Interviewer: The target is a Klebsiella pectinesterase, possibly just one domain of it.

Target sequence: MTNSGVQNRLQVNRQTRTLVSNSYIEGDVDIVSGRGAVVFDNTDFRVVNSRTQKEGYVFAPATLKSVTYGFLAINSRFTASGDNVAQLGRSLDVDGNTNGQVVIRDSVINEGFNIAKPWADAVGSNRPFSGNTGTAGCQRQPAA

Starting nanobody, numbered sequentially along the chain: EVQLVESGGGLVQAGGSLRLSCVASGIDIEDDLVAWYRQPPGNERDWVATIYEDINSSADSVKGRFTVSRDNAKNTLYLQMNSLEPEDTATYYCWDNYFEIWGQGTLVTVSS

The two are predicted to dock like this:
């Protein structure tokens, strides 16, 4: 029996703003996704390789085009099990009409996340990542 | 057990239509990005169409002819294929992004 599960999966509701603080979230693929906006404060994000050898992803925004902002993480920590084995996000921009934004501020990101290409192309189409992405005031740490 | 089961394939004349179904069991697909792929004989698997919530997209080669949709009450993904051409001959697979699982495929043969 194949293990197709993810330990945590967070779907962000449409046209809502959600705050998550002081939390620990662990998963492998598209751990945080959905059509709304969310702020994470003081939260640990851990990418584990719980399935076949495949690149991991924390954020998968499909935020409605009418929503000004998307996913924000502040004062948080991002780790993955291994070096350069994960990406921070990839858009679920199926038709080019989503505002898949991910901003990470004042956070620590370990070397398990790809430095040169932290954001992957959109899933389910041949479109590039269509939203704004960025890191500000973040520190990189060696894996382990 | 989680599985995706495609049906609706068969032999059809060029210019004809078919509707493929992909029934999911063991999971709900309504919150997932789900897609159709196809593998022409002797070729690699190619992306056909994707649906996520209320948005969808399709490959340029099928745009205007194929329509992806789903019925969440039946936990089923559909592909309506119109104006079929011999180049559309392939095994068609459905795929769920979140669970990273494929169906077994359904063969579509378009004769000239």
């Amino acid at each position: 029996m194949t293990n197709s599960g993810v330990q945590n999966r967070l779907q962000v509701n449409r046209q809502t703003r959600t705050l998550v603080s002081n939390s620990y979230i662990e998963g492998d693929v598209d751990i945080v996704s959905g059509r709304g906006a969310v702020v994470f404060d003081n939260t640990d994000f851990r990418v584990v390789n719980s399935r076949t050898q495949k690149e991991g992803y924390v954020f998968a925004p499909a935020t409605l085009k009418s929503v000004t902002y998307g996913f924000l993480a502040i004062n948080s920590r991002f780790t993955a099990s291994g070096d350069n084995v994960a990406q921070l996000g990839r858009s679920l921009d199926v038709d080019g009409n989503t505002n898949g934004q991910v901003v990470i501020r004042d956070s620590v990101i370990n070397e398990g996340f790809n430095i040169a290409k932290p954001w992957a192309d959109a899933v389910g189409s041949n479109r590039p990542f269509s939203g704004n992405t960025g890191t500000a005031g973040c520190q990189r740490q060696p894996a382990a | 057990e989680v599985q995706l089961v495609e049906s609706g394939g068969g032999l059809v004349q060029a210019g004809g239509s078919l509707r493929l179904s992909c029934v999911a069991s063991g999971i709900d697909i309504e919150d997932d990005l789900v897609a159709w792929y196809r593998q022409p004989p002797g070729n690699e698997r190619d992306w056909v169409a994707t649906i996520y919530e209320d948005i969808n997209s399709s490959a340029d080669s099928v745009k205007g002819r194929f329509t992806v949709s789903r019925d969440n009450a039946k936990n089923t993904l559909y592909l309506q294929m119109n104006s079929l051409e011999p180049e559309d001959t392939a095994t068609y697979y459905c795929w769920d992004n979140y669970f990273e699982i494929w169906g077994q495929g359904t063969l579509v043969t378009v004769s000239s």

Designer: Nothing here is measured in a lab; every structure and outcome is a computed prediction.

Interviewer: Does Y52N, in the binder's CDR2, leave binding intact?

Designer: No, it is predicted to impair binding. Y52 rests against target R35, A62, L92 and V94, and the variant has no reliable pose. Small, polar asparagine probably cannot cover that largely hydrophobic patch. We keep tyrosine.

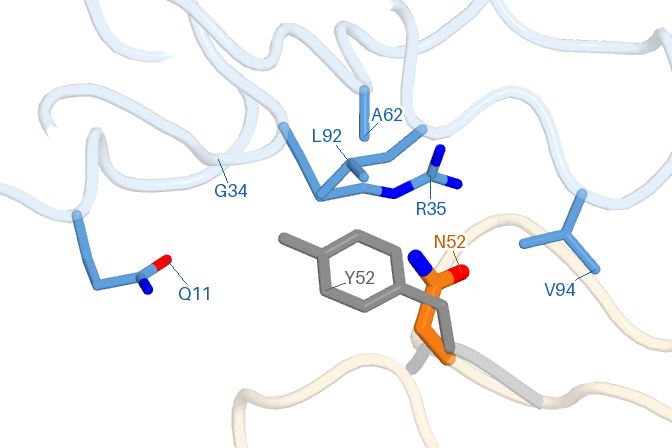
Y52N laid onto the earlier pose near target R35, A62, L92 and V94, with the old side chain gray, the new one orange and target residues blue. The close-ups each come from a single predicted structure, whose polar contacts are dashed; the description keeps to bonds found in a majority of the models.

Interviewer: After N97S in CDR3, does the binder bind more or less avidly?

Designer: More avidly, the prediction suggests. Asparagine's hydrogen bond to target D30 gives way to one from serine's backbone to target R90. Binder E100 gains a salt bridge with R90, and binder Y98 reaches target V29. The smaller residue may let the loop settle closer. This becomes the working design.

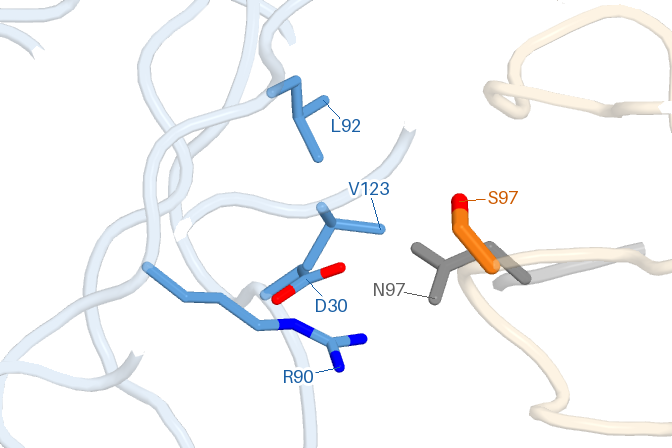
N97S beside target D30, R90, L92 and V123.

Interviewer: Is S97R with Y98E predicted to bind less well than the working design?

Designer: Yes, weaker binding is predicted, and the pose becomes uncertain. Binder S97 had bonded to target R90, and binder Y98 had touched target R9, V29, D30 and R51. Arginine may crowd the loop, or glutamate may poorly replace the ring. Both are dropped.

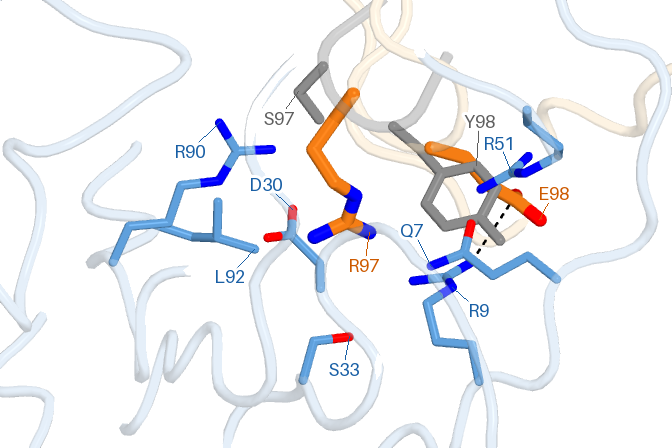
S97R and Y98E near target R9, D30, R51 and R90.

Interviewer: Tell me plainly whether S57Q with S97T helps or harms.

Designer: It harms predicted binding. Threonine keeps the backbone bond to target R90, but glutamine, in CDR2, only grazes target V94 and D95, losing serine's hydrogen bond to the V94 backbone. Binder L33 and T50 also lose target G124. Neither replacement can be blamed separately, and neither stays.

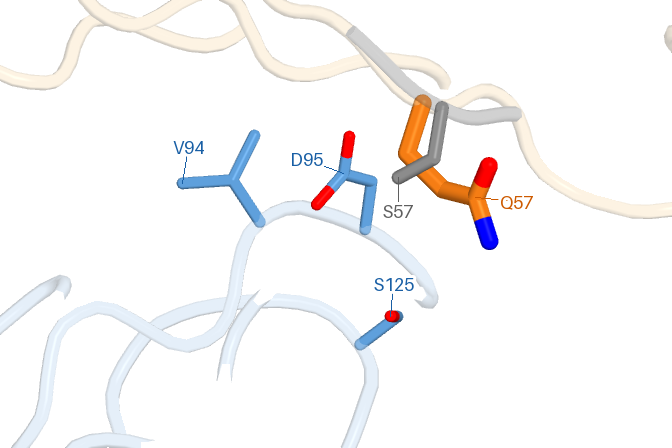
S57Q near target V94, D95 and S125.

Interviewer: What impact does S57L alone have?

Designer: Predicted binding strength decreases. Leucine still touches target D95 but has no hydroxyl for the V94 backbone, and binder I55 loses target R35. A small polar residue seems to suit this spot better, so serine remains.

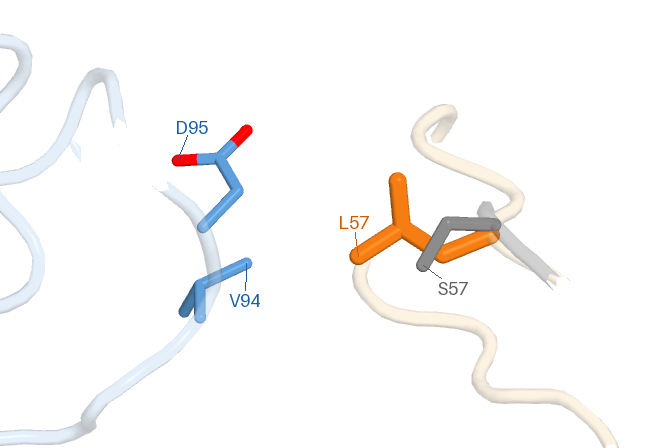
S57L beside target V94 and D95, with the old binder laid onto the new pose.

Interviewer: Do D31V and L33Y, in CDR1, make it bind better?

Designer: No, predicted binding stays about the same. Aspartate hardly touched the target, while valine's backbone bonds to target Q11. Tyrosine keeps leucine's contact with target L92, adds V94 and V123, and bonds to the D93 backbone. But both binder positions 33 and 50 lose target G124, perhaps cancelling the gains. The working design stands.

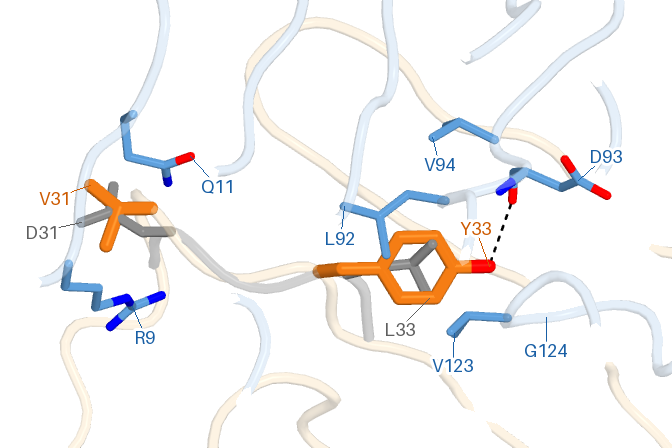
D31V and L33Y near target Q11, L92, D93, V94 and V123.

Interviewer: Do E53Q in CDR2 and Y98R in CDR3 leave binding intact?

Designer: Yes, and they are predicted to improve it. Glutamine gives up a salt bridge with target R35. Arginine, like tyrosine, lies against target R9, V29 and D30, and it adds hydrogen bonds to the V29 backbone and, through its own backbone, to target R90. These may outweigh its like charge near target R9 and R51. Binder V2 and D31 gain contacts, while binder T50 and S57 lose their hydrogen bonds. The credit cannot be divided, and both enter the working design.

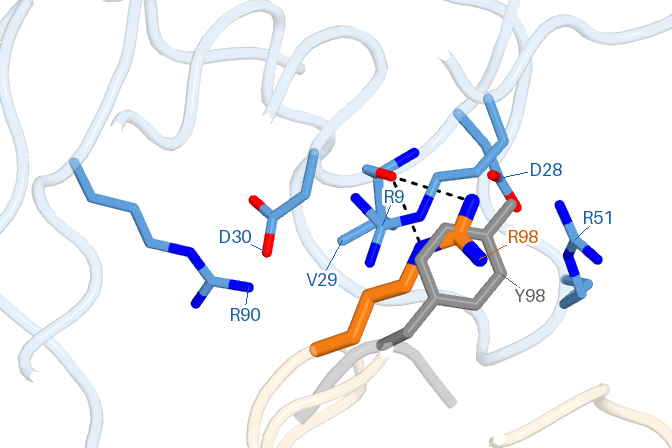
Y98R among target R9, V29, D30, R51 and R90.

Interviewer: With L33Y and R98S, does it bind more or less avidly?

Designer: Less avidly, by prediction, and the pose shifts. Tyrosine trades target G124 for V123, while serine only brushes target R9 and V29, and binder F99 loses V29 too. L33Y was tolerated in an earlier pair, so I suspect the shortened side chain at 98. Both are discarded.

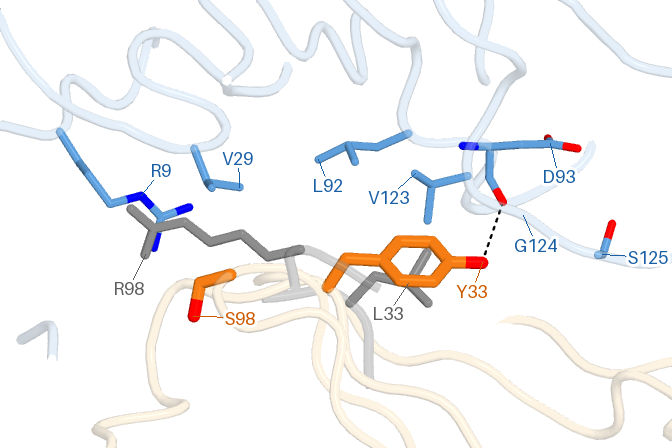
L33Y and R98S near target R9, V29, L92 and V123.

Interviewer: Is the S97P variant expected to bind less well than the working design?

Designer: Yes, weaker binding is predicted. Serine makes little contact in the current pose. Proline meets target V123, but binder W95 loses that residue and binder I55 loses target V94. The rigid ring may distort CDR3, so serine stays.

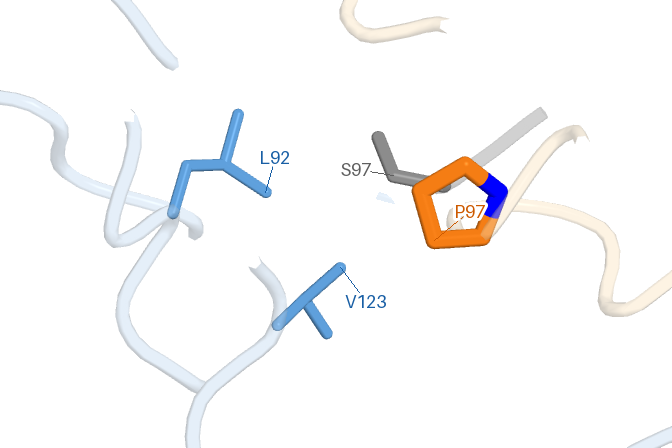
S97P beside target L92 and V123.

Interviewer: Does I55T, in CDR2, help or harm?

Designer: Neither, really, in the prediction. Threonine preserves isoleucine's packing against target V94 and adds a hydrogen bond to target R35. Binder Y52 gains hydrogen bonds too, but these may merely replace bonds to water. We keep isoleucine.

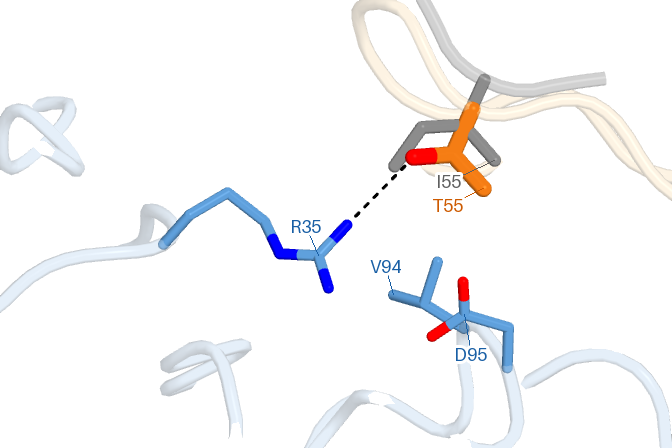
I55T beside target R35, V94 and D95.

Interviewer: And what is the impact of I55Q?

Designer: Predicted binding strength is essentially unaffected. Glutamine leaves target V94 and only skims target R14, R35 and L64, while binder D31 and Y52 gain bonds to target Q11. Position 55 appears tolerant, and the working design is unchanged.

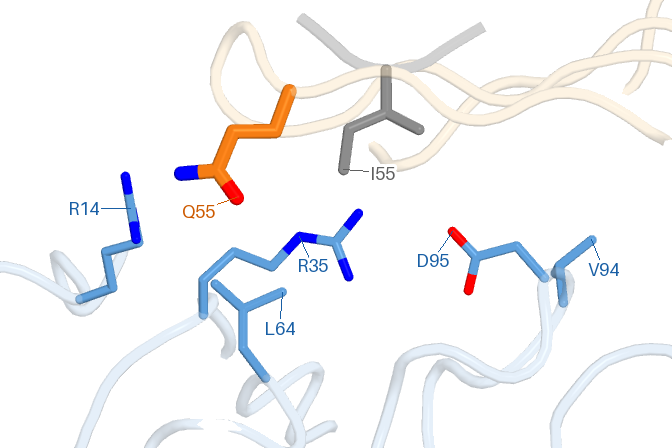
I55Q near target R14, R35, L64 and V94.

Interviewer: Do S97L and E100L, both in CDR3, improve binding?

Designer: No, it is predicted to bind far worse. L97 reaches target V123 and G124, but L100 loses glutamate's salt bridge with target R90 and its backbone bond to target K54. Binder L33 and Y52 also come off target L92. Added bulk, lost charge or both could be responsible. Neither is kept.

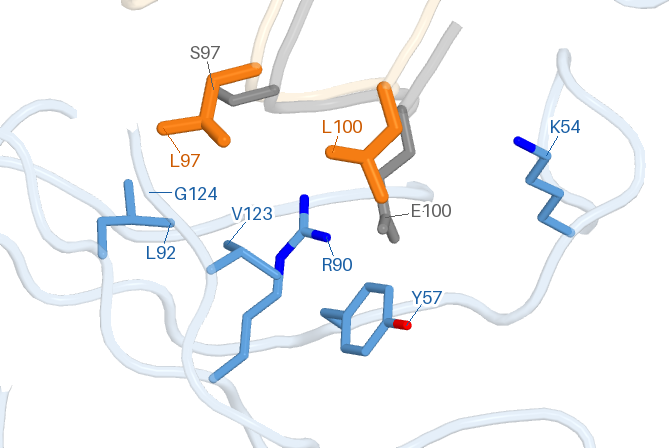
S97L and E100L near target K54, R90, V123 and G124.

Interviewer: Does G26Q in CDR1, together with R98D, leave binding intact?

Designer: No, predicted binding is severely impaired. Glycine had only grazed target R51, and glutamine finds no lasting contact. Aspartate forms salt bridges with target R9 and R51, but sits near the negative target D28 and loses arginine's packing and hydrogen bonds. Binder F99 loses target V29. Matching charges seemingly cannot replace that fit, though G26Q may contribute. Both are dropped.

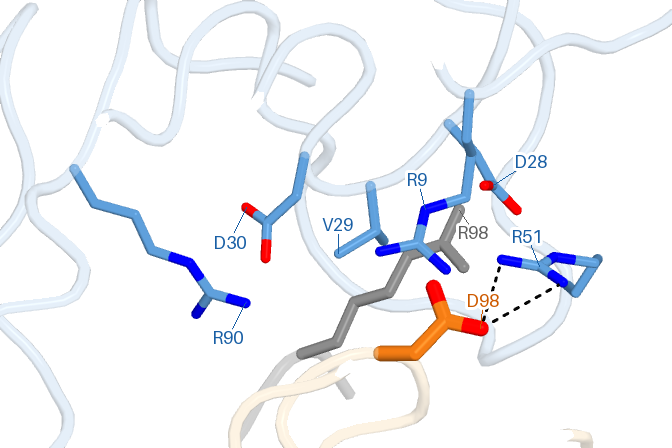
R98D among target R9, D28, V29 and R51.

Interviewer: After D32Y in CDR1, is binding more or less avid?

Designer: Less avid, the prediction indicates. Aspartate's salt bridge with target R9 becomes a hydrogen bond plus packing. The pose shifts, separating binder V2 from target T52 and binder D31 from target Q11. The ring may be too bulky here, and we leave it out.

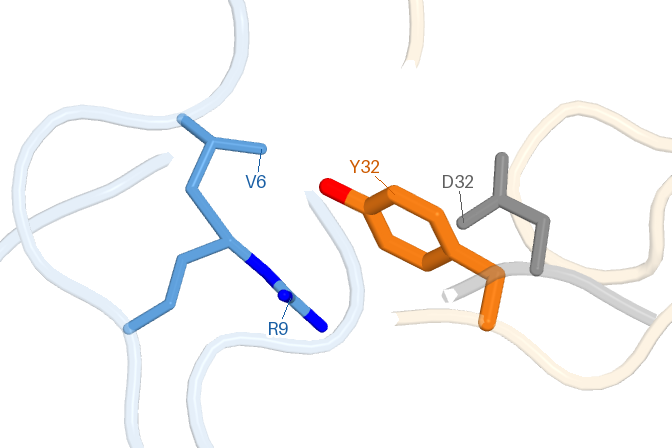
D32Y beside target V6 and R9.

Interviewer: Is the D32N variant predicted to bind less well than the working design?

Designer: No, better binding is predicted. The salt bridge with target R9 again becomes a hydrogen bond, but from a side chain of aspartate's size. That suggests tyrosine's trouble was bulk rather than lost charge, although the contacts don't explain why asparagine wins. It joins the working design.

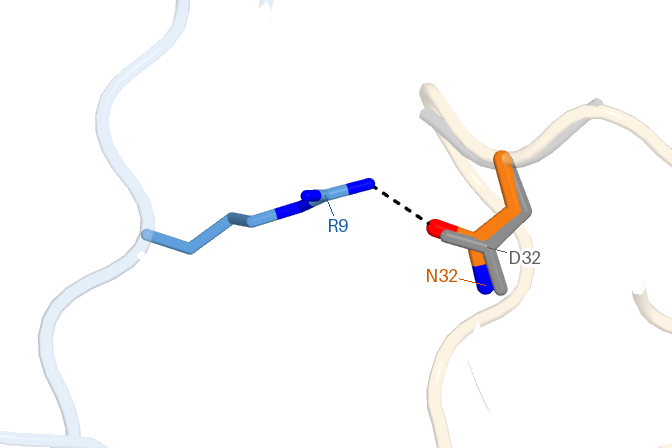
D32N beside target R9.

Interviewer: Plainly, do R98N and I101R in CDR3 help or harm?

Designer: They harm predicted binding greatly. Asparagine keeps the bonds to target V29 and R90 and adds others to target Q7 and D30, but loses arginine's packing against target R9 and D30. Isoleucine had brushed target T52 and K54; R101 holds no steady contact, and binder E100 loses its backbone bond to K54. Shorter reach at 98 or positive charge near that lysine might be responsible. Neither stays.

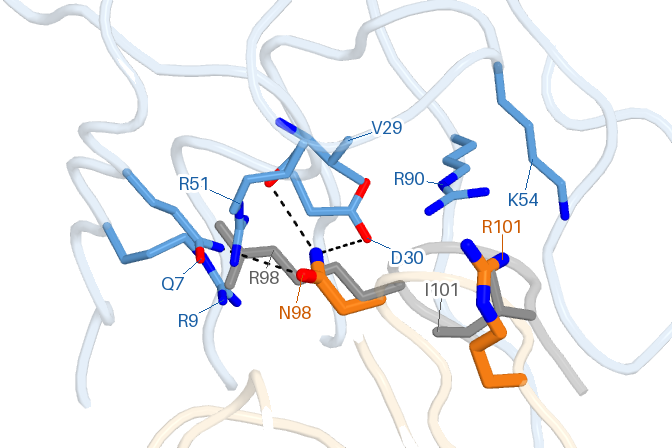
R98N and I101R near target R9, V29, D30, K54 and R90.

Interviewer: Which design is best overall?

Designer: The one carrying D32N, E53Q, N97S and Y98R. It is predicted to bind far better than the start, with moderate confidence in its interface.

Its sequence: EVQLVESGGGLVQAGGSLRLSCVASGIDIEDNLVAWYRQPPGNERDWVATIYQDINSSADSVKGRFTVSRDNAKNTLYLQMNSLEPEDTATYYCWDSRFEIWGQGTLVTVSS

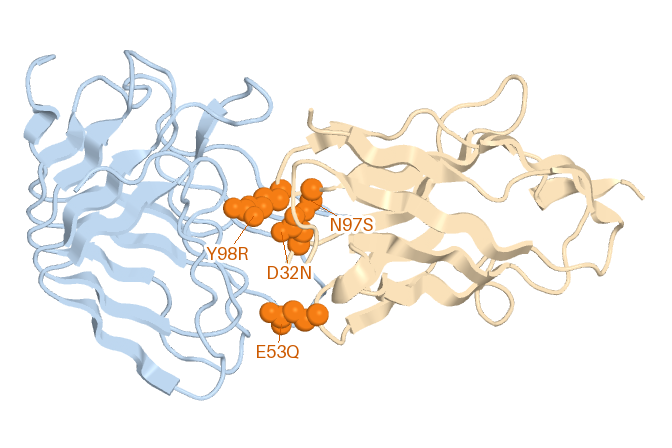
The final complex, with the target pale blue, the binder pale orange and side chains that differ from the start as orange spheres.

Interviewer: What does this target want from a binder?

Designer: The predictions favor hydrophobic cover over target L92 and V94, supplied by binder L33 and the ring of Y52. In CDR3 they favor a small serine at 97, a long arginine at 98 against target R9, V29 and D30, and glutamate at 100 paired with target R90, although the evidence for 98 and 100 comes from paired replacements. Binder position 32 suits a compact, neutral hydrogen-bonding partner for target R9, while 55 is forgiving.

They disfavor asparagine at binder position 52, bulk at 32 or 57, proline at 97 and, less certainly, large residues at 97 or short ones at 98. Despite the target's many arginines, extra salt bridges are no sure route to better predicted binding.